The site on MraZ, a transcriptional regulator from Armatimonadota, poses a problem of mixed chemistry: aliphatic and aromatic side chains lie among charged and polar ones, and a binder has to cover the former while accommodating the latter. All structures and outcomes here are computed predictions, and none has been tested experimentally.

Target sequence: MVFQGEFDHSVDDKGRVIIPTKFRSSLGERFYMTKGVGGCIFVYTEAAYKQLSDTLNKQRQLDEHTIRLQRFFTSTESSVDGQGRVAIPSKLRDWAKIGEQGDVVIVGASARIEIWASDAWERYNDELTDEMISFSAREVGIA

Starting minibinder, 72 residues: SDEEKKAAARSRLRQITALLKKAVEEGMTEEDRREIDRLIGEVSALLDALEEPDEMLQFALDVAAVAASNLQ

The binder meets the target mainly through helices 1 and 3. Each variant is compared with the baseline, the best design so far, and only improvements are carried forward.

Asp62Phe, in helix 3, is computed to be unfavorable. The aspartate hydrogen-bonds to target His65 and forms a salt bridge with Arg68. Phenylalanine can do neither, which may explain why the variant cannot be placed reliably on the target.

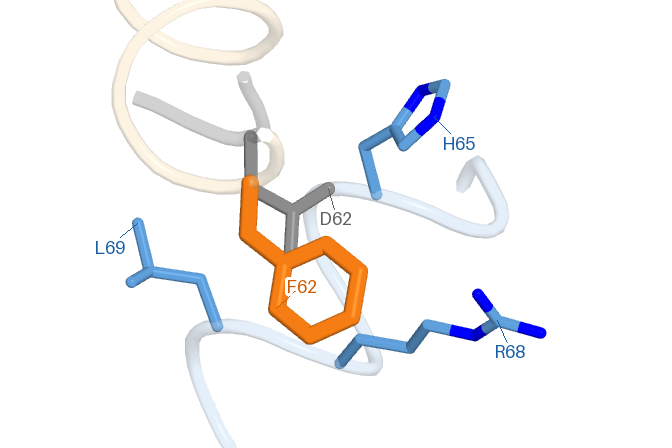
Asp62Phe, with the old side chain gray, the new one orange, and target His65, Arg68 and Leu69 blue. The close-ups each come from a single predicted structure, whose polar contacts are dashed; some don't hold up in repeat predictions, and the text doesn't count them.

Val63Thr, in helix 3, has an essentially neutral predicted effect. Valine touches target Ser136, Ala137 and Val140, whereas the similarly sized but more polar threonine keeps only Ser136. A new contact between binder Phe59 and target Ile142 may compensate.

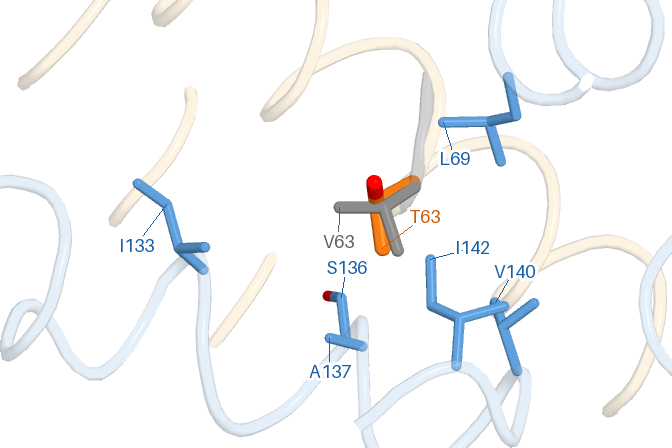
Val63Thr near target Ser136, Ala137, Val140 and Ile142.

Ser69Gly, late in helix 3, is computed to be neutral. Serine only grazes target Gln61, so little appears to be lost when glycine makes no lasting contact.

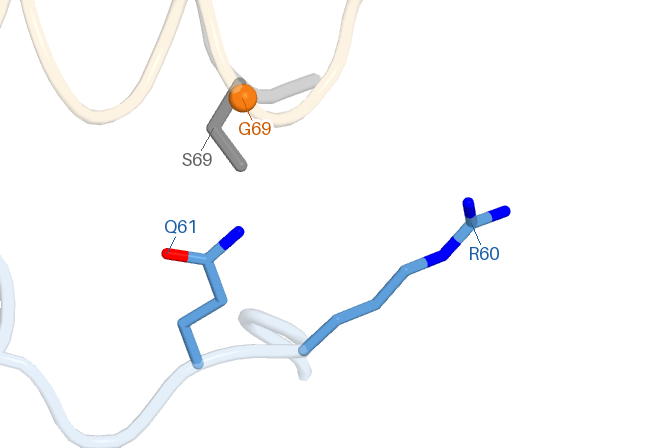
Ser69Gly with target Arg60 and Gln61.

Leu13Met in helix 1 and Ile40Val in helix 2 together leave the prediction about the same. Methionine rests against target Met132 as leucine does, and position 40 still just brushes target His65. Both substitutions preserve nonpolar character.

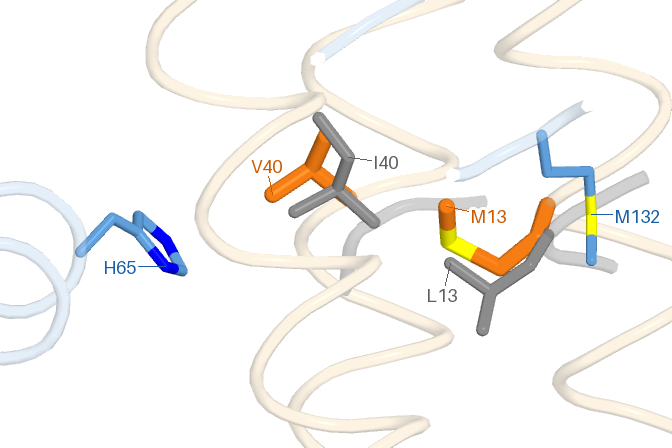
Leu13Met and Ile40Val with target Met132 and His65.

For Ala60Leu, in helix 3, the predicted effect is neutral. The larger side chain keeps target Ile133 and adds Thr129 and Met132. However, binder Phe59 loses target Ile133 and binder Val63 loses target Val140, suggesting that packing is merely redistributed.

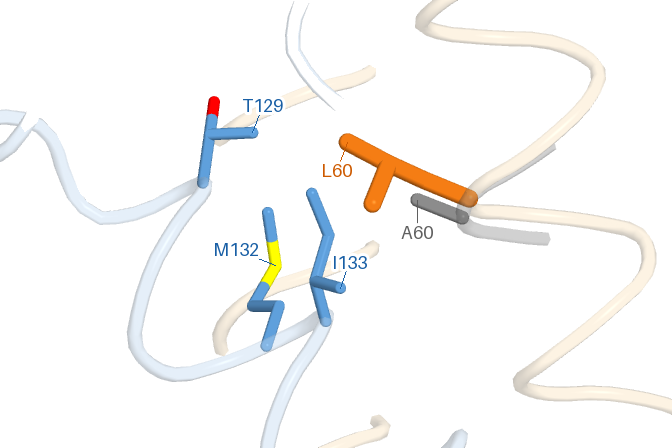
Ala60Leu beside target Thr129, Met132 and Ile133.

Val66Met, also in helix 3, makes little computed difference. Methionine reaches target Leu56 and Thr66 but gives up His65, while retaining Gln59, Leu69 and Val140. This patch seems to accept either nonpolar shape.

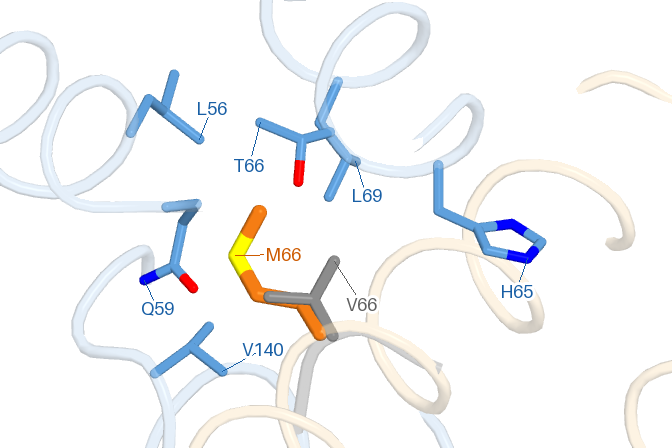
Val66Met among target Leu56, Gln59, His65, Thr66, Leu69 and Val140.

Val24Tyr, in helix 1, is computed to be neutral. Valine touches target Phe135 and Glu139, while tyrosine touches only Glu139, so the added ring finds no aromatic partner.

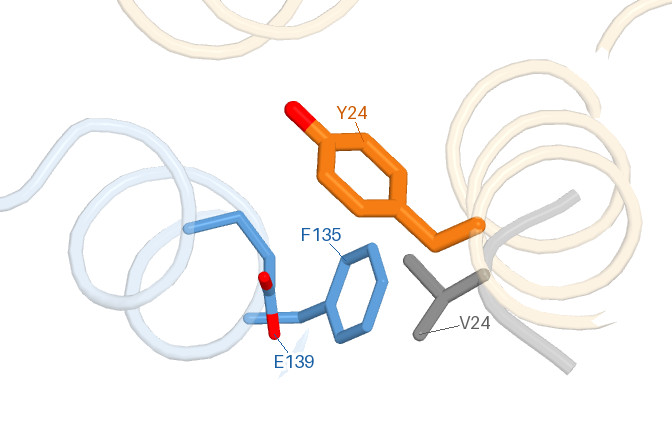
Val24Tyr with target Phe135 and Glu139.

Phe59Met and Val63His, together in helix 3, have a negative predicted effect. In the baseline, the phenylalanine sits among target Val37, Leu69, Phe72, Phe73 and Ile133, and the valine lies against Ser136, Ala137 and Val140. The variant has no dependable bound arrangement. Either removing the ring from its hydrophobic pocket or introducing a bulkier, polar histidine could be responsible.

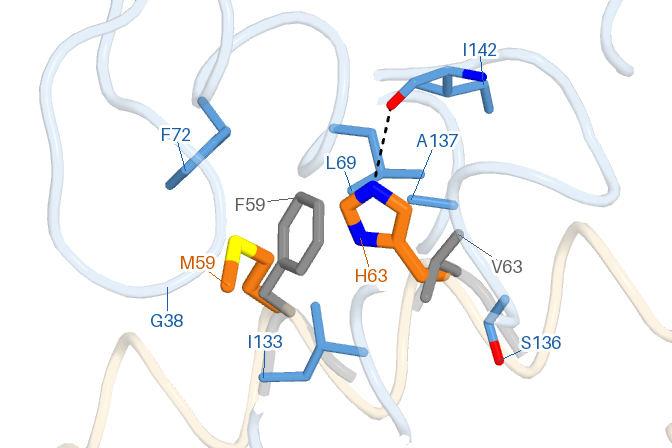
Phe59Met and Val63His near target Leu69, Phe72, Ile133 and Ser136.

Phe59Gln, made alone, is computed to be unfavorable. The binder's placement again becomes uncertain. A polar amide is probably a poor replacement for the ring, since the surrounding target side chains offer it no hydrogen bonds.

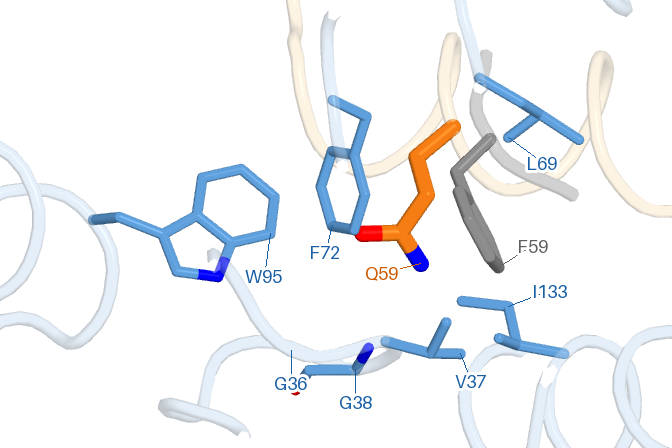
Phe59Gln with target Val37, Leu69, Phe72 and Ile133.

For Ser11Asp with Thr17Leu, both in helix 1, the predicted effect is positive. Position 11 makes no persistent target contact in either form. Leucine keeps threonine's contacts with target Met132 and Phe135 and adds Glu131. Binder Arg10 also gains target Leu128, although binder Lys21 loses its salt bridge to target Glu131. Better nonpolar coverage by leucine is plausible, but neither substitution is tested alone. Both enter the baseline.

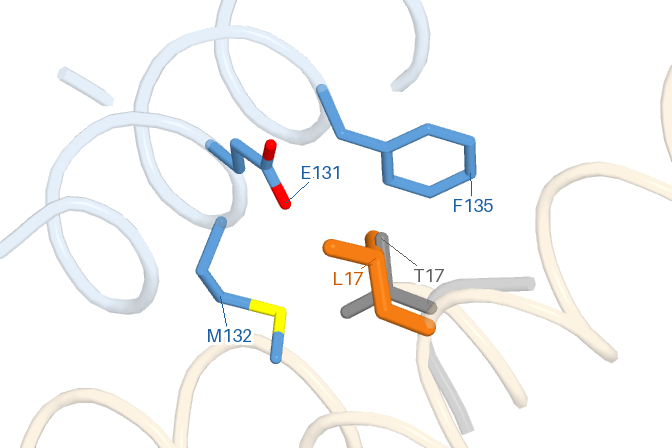
Thr17Leu against target Glu131, Met132 and Phe135.

Val24Lys in helix 1 with Asp62Tyr in helix 3 is computed to be strongly unfavorable. No reliable complex emerges. Lysine puts a charge where valine meets target Phe135 and Glu139, and tyrosine removes the carboxylate that engages target His65 and Arg68. The result echoes Asp62Phe, though the lysine may contribute.

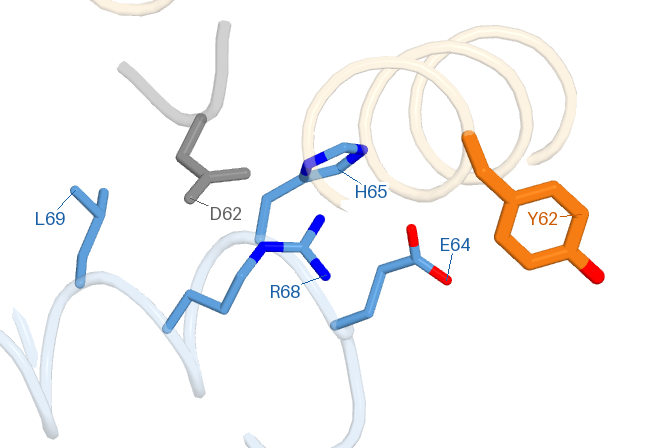
Asp62Tyr laid onto the earlier design's pose, with target Glu64, His65, Arg68 and Leu69.

Gln58Ala, in helix 3, has a negative predicted effect. Glutamine lies against target Arg68, which alanine no longer steadily reaches, and binder Glu55 loses its salt bridge to target Lys35. The longer side chain may help hold the arginine beside binder Asp62.

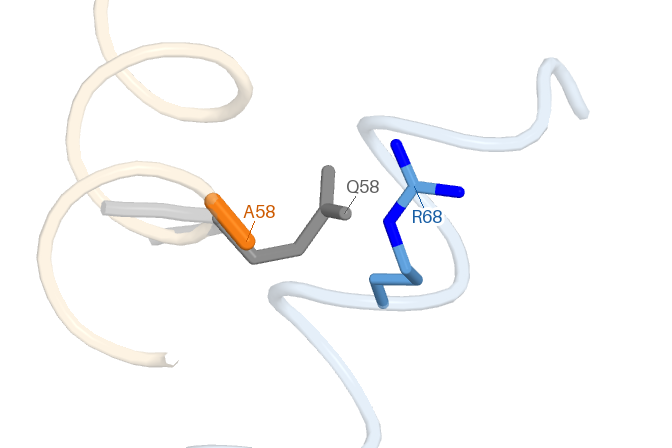
Gln58Ala beside target Arg68.

Glu55Arg, early in helix 3, is computed to be favorable and joins the baseline. The charge reversal gives up the salt bridge to target Lys35 while keeping contact with Trp95. Elsewhere, binder Met56 gains target Asp126 and binder Asn70 gains target Val140. Arginine often pairs well with aromatic rings, so either that interaction or a shift in the helix may outweigh the lost ion pair.

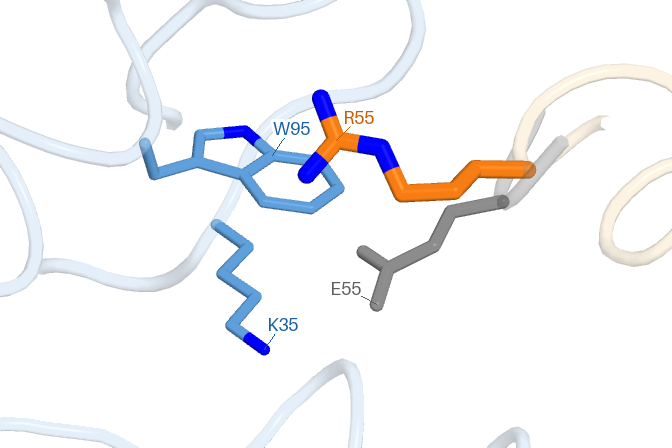
Glu55Arg with target Lys35 and Trp95.

At the next position, Met56Leu has a positive predicted effect and is carried forward. Leucine retains target Tyr124, Asp126 and Thr129 but drops Val37 and Gly38. The lost contacts do not explain the gain; perhaps the less flexible side chain fits the remaining patch at a lower cost.

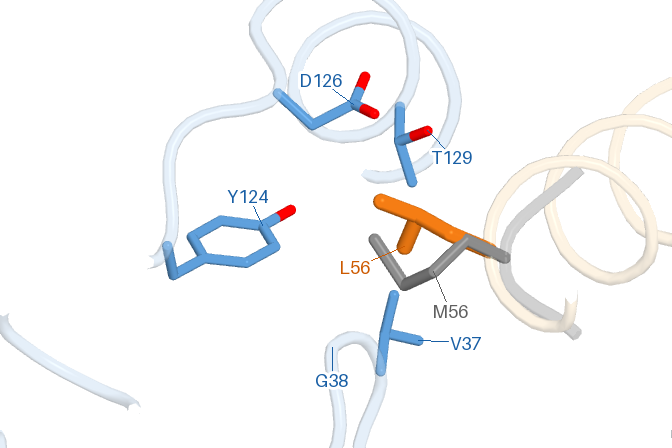
Met56Leu with target Val37, Gly38, Tyr124, Asp126 and Thr129.

Ala64Val, in helix 3, is computed to be unfavorable. Both residues touch target Met132, but with valine, binder Leu13, Leu56 and Val63 lose target Leu128, Tyr124 and Met132, respectively. The beta-branched side chain, bulkier and less suited to a helix, may disturb how the binder sits.

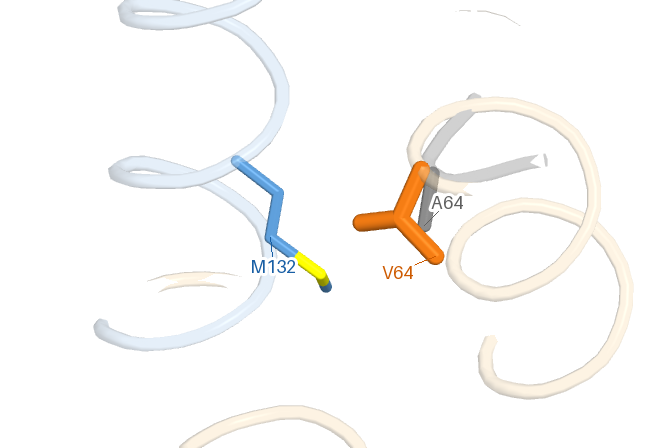
Ala64Val against target Met132.

The predicted effect of Phe59Ile is strongly negative. Isoleucine keeps target Val37 and Phe72 but loses Leu69, Phe73 and Ile133. Taken with the glutamine variant, this suggests that the pocket needs the ring's size and shape as well as its hydrophobicity.

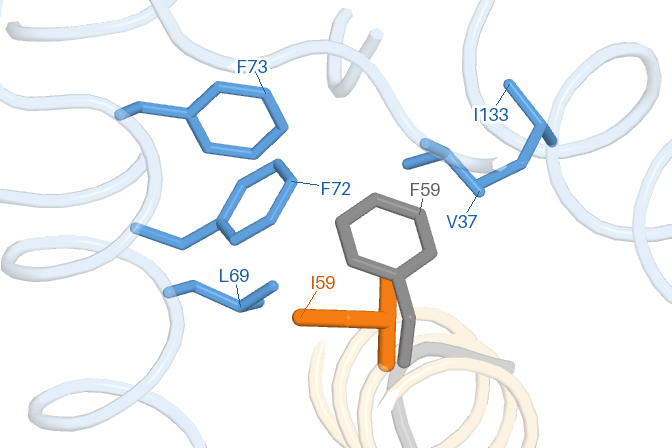
Phe59Ile among target Val37, Leu69, Phe72, Phe73 and Ile133.

Arg10Ser with Arg14Tyr, both in helix 1, is computed to be strongly unfavorable. Serine loses the salt bridge to target Asp126 and only skims Leu128. Tyrosine maintains contact with target Leu128 and adds a hydrogen bond to its backbone. Removing two positive charges near an acidic stretch may cost more than that bond returns, although the two effects cannot be separated.

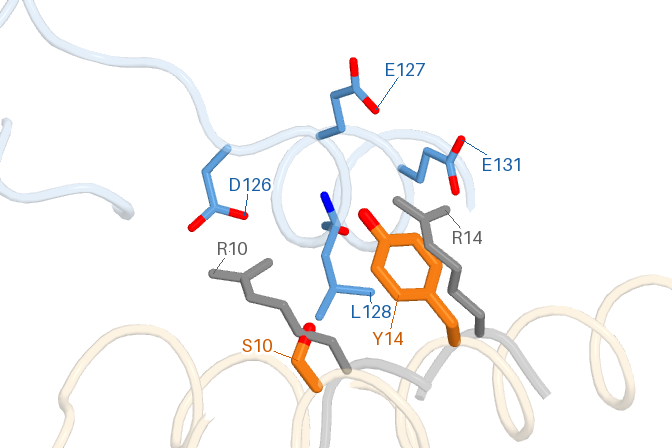
Arg10Ser and Arg14Tyr with target Asp126, Glu127, Leu128 and Glu131.

Lys21Tyr, in helix 1, has a strongly negative predicted effect. Tyrosine still touches target Phe135 and gains a hydrogen bond to the Glu131 backbone. Yet binder Arg10, Leu17 and Leu56 lose packing against target Leu128, Phe135 and Tyr124, respectively, as though accommodating the ring loosens the wider interface.

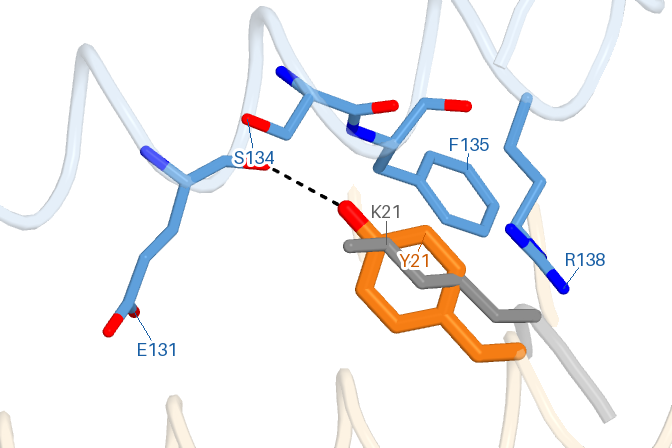
Lys21Tyr near target Glu131, Ser134, Phe135 and Arg138.

The best design carries Ser11Asp, Thr17Leu, Glu55Arg and Met56Leu. It is computed to be far more favorable than the start, and its interface is predicted with confidence.

Final sequence: SDEEKKAAARDRLRQILALLKKAVEEGMTEEDRREIDRLIGEVSALLDALEEPDRLLQFALDVAAVAASNLQ

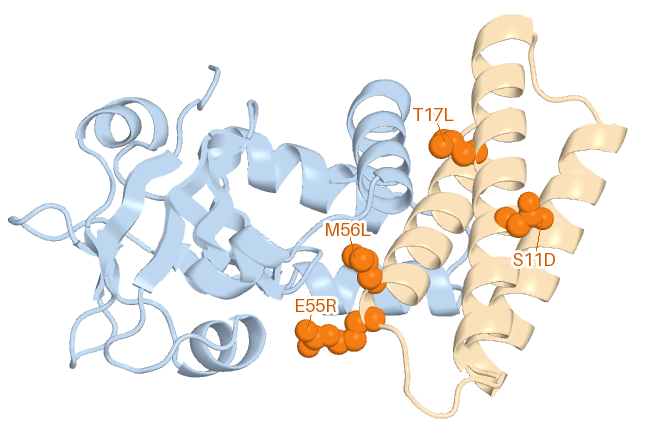
The final complex, with the target pale blue, the binder pale orange and side chains that differ from the start as orange spheres.

For this target, the predictions favor two anchors on binder helix 3: aromatic Phe59 in the pocket of target Val37, Leu69, Phe72, Phe73 and Ile133, and acidic Asp62 against target His65 and Arg68. Around them, they prefer glutamine to alanine at binder position 58, arginine at 55 beside target Trp95, leucine at 56 beside target Tyr124, and a small alanine at 64.

On helix 1, the favored design places Leu17 over target Met132 and Phe135 and keeps binder Arg10, Arg14 and Lys21 along the partly acidic stretch from target Asp126 to Phe135, though the evidence for positions 10, 14 and 17 comes from paired substitutions. Binder positions 13, 24, 40, 60, 63, 66 and 69 each tolerate a replacement without benefit. The predictions argue against removing the ring at 59, aromatics at 62, valine at 64, and gaining a tyrosine hydrogen bond on helix 1 at the expense of the surrounding packing.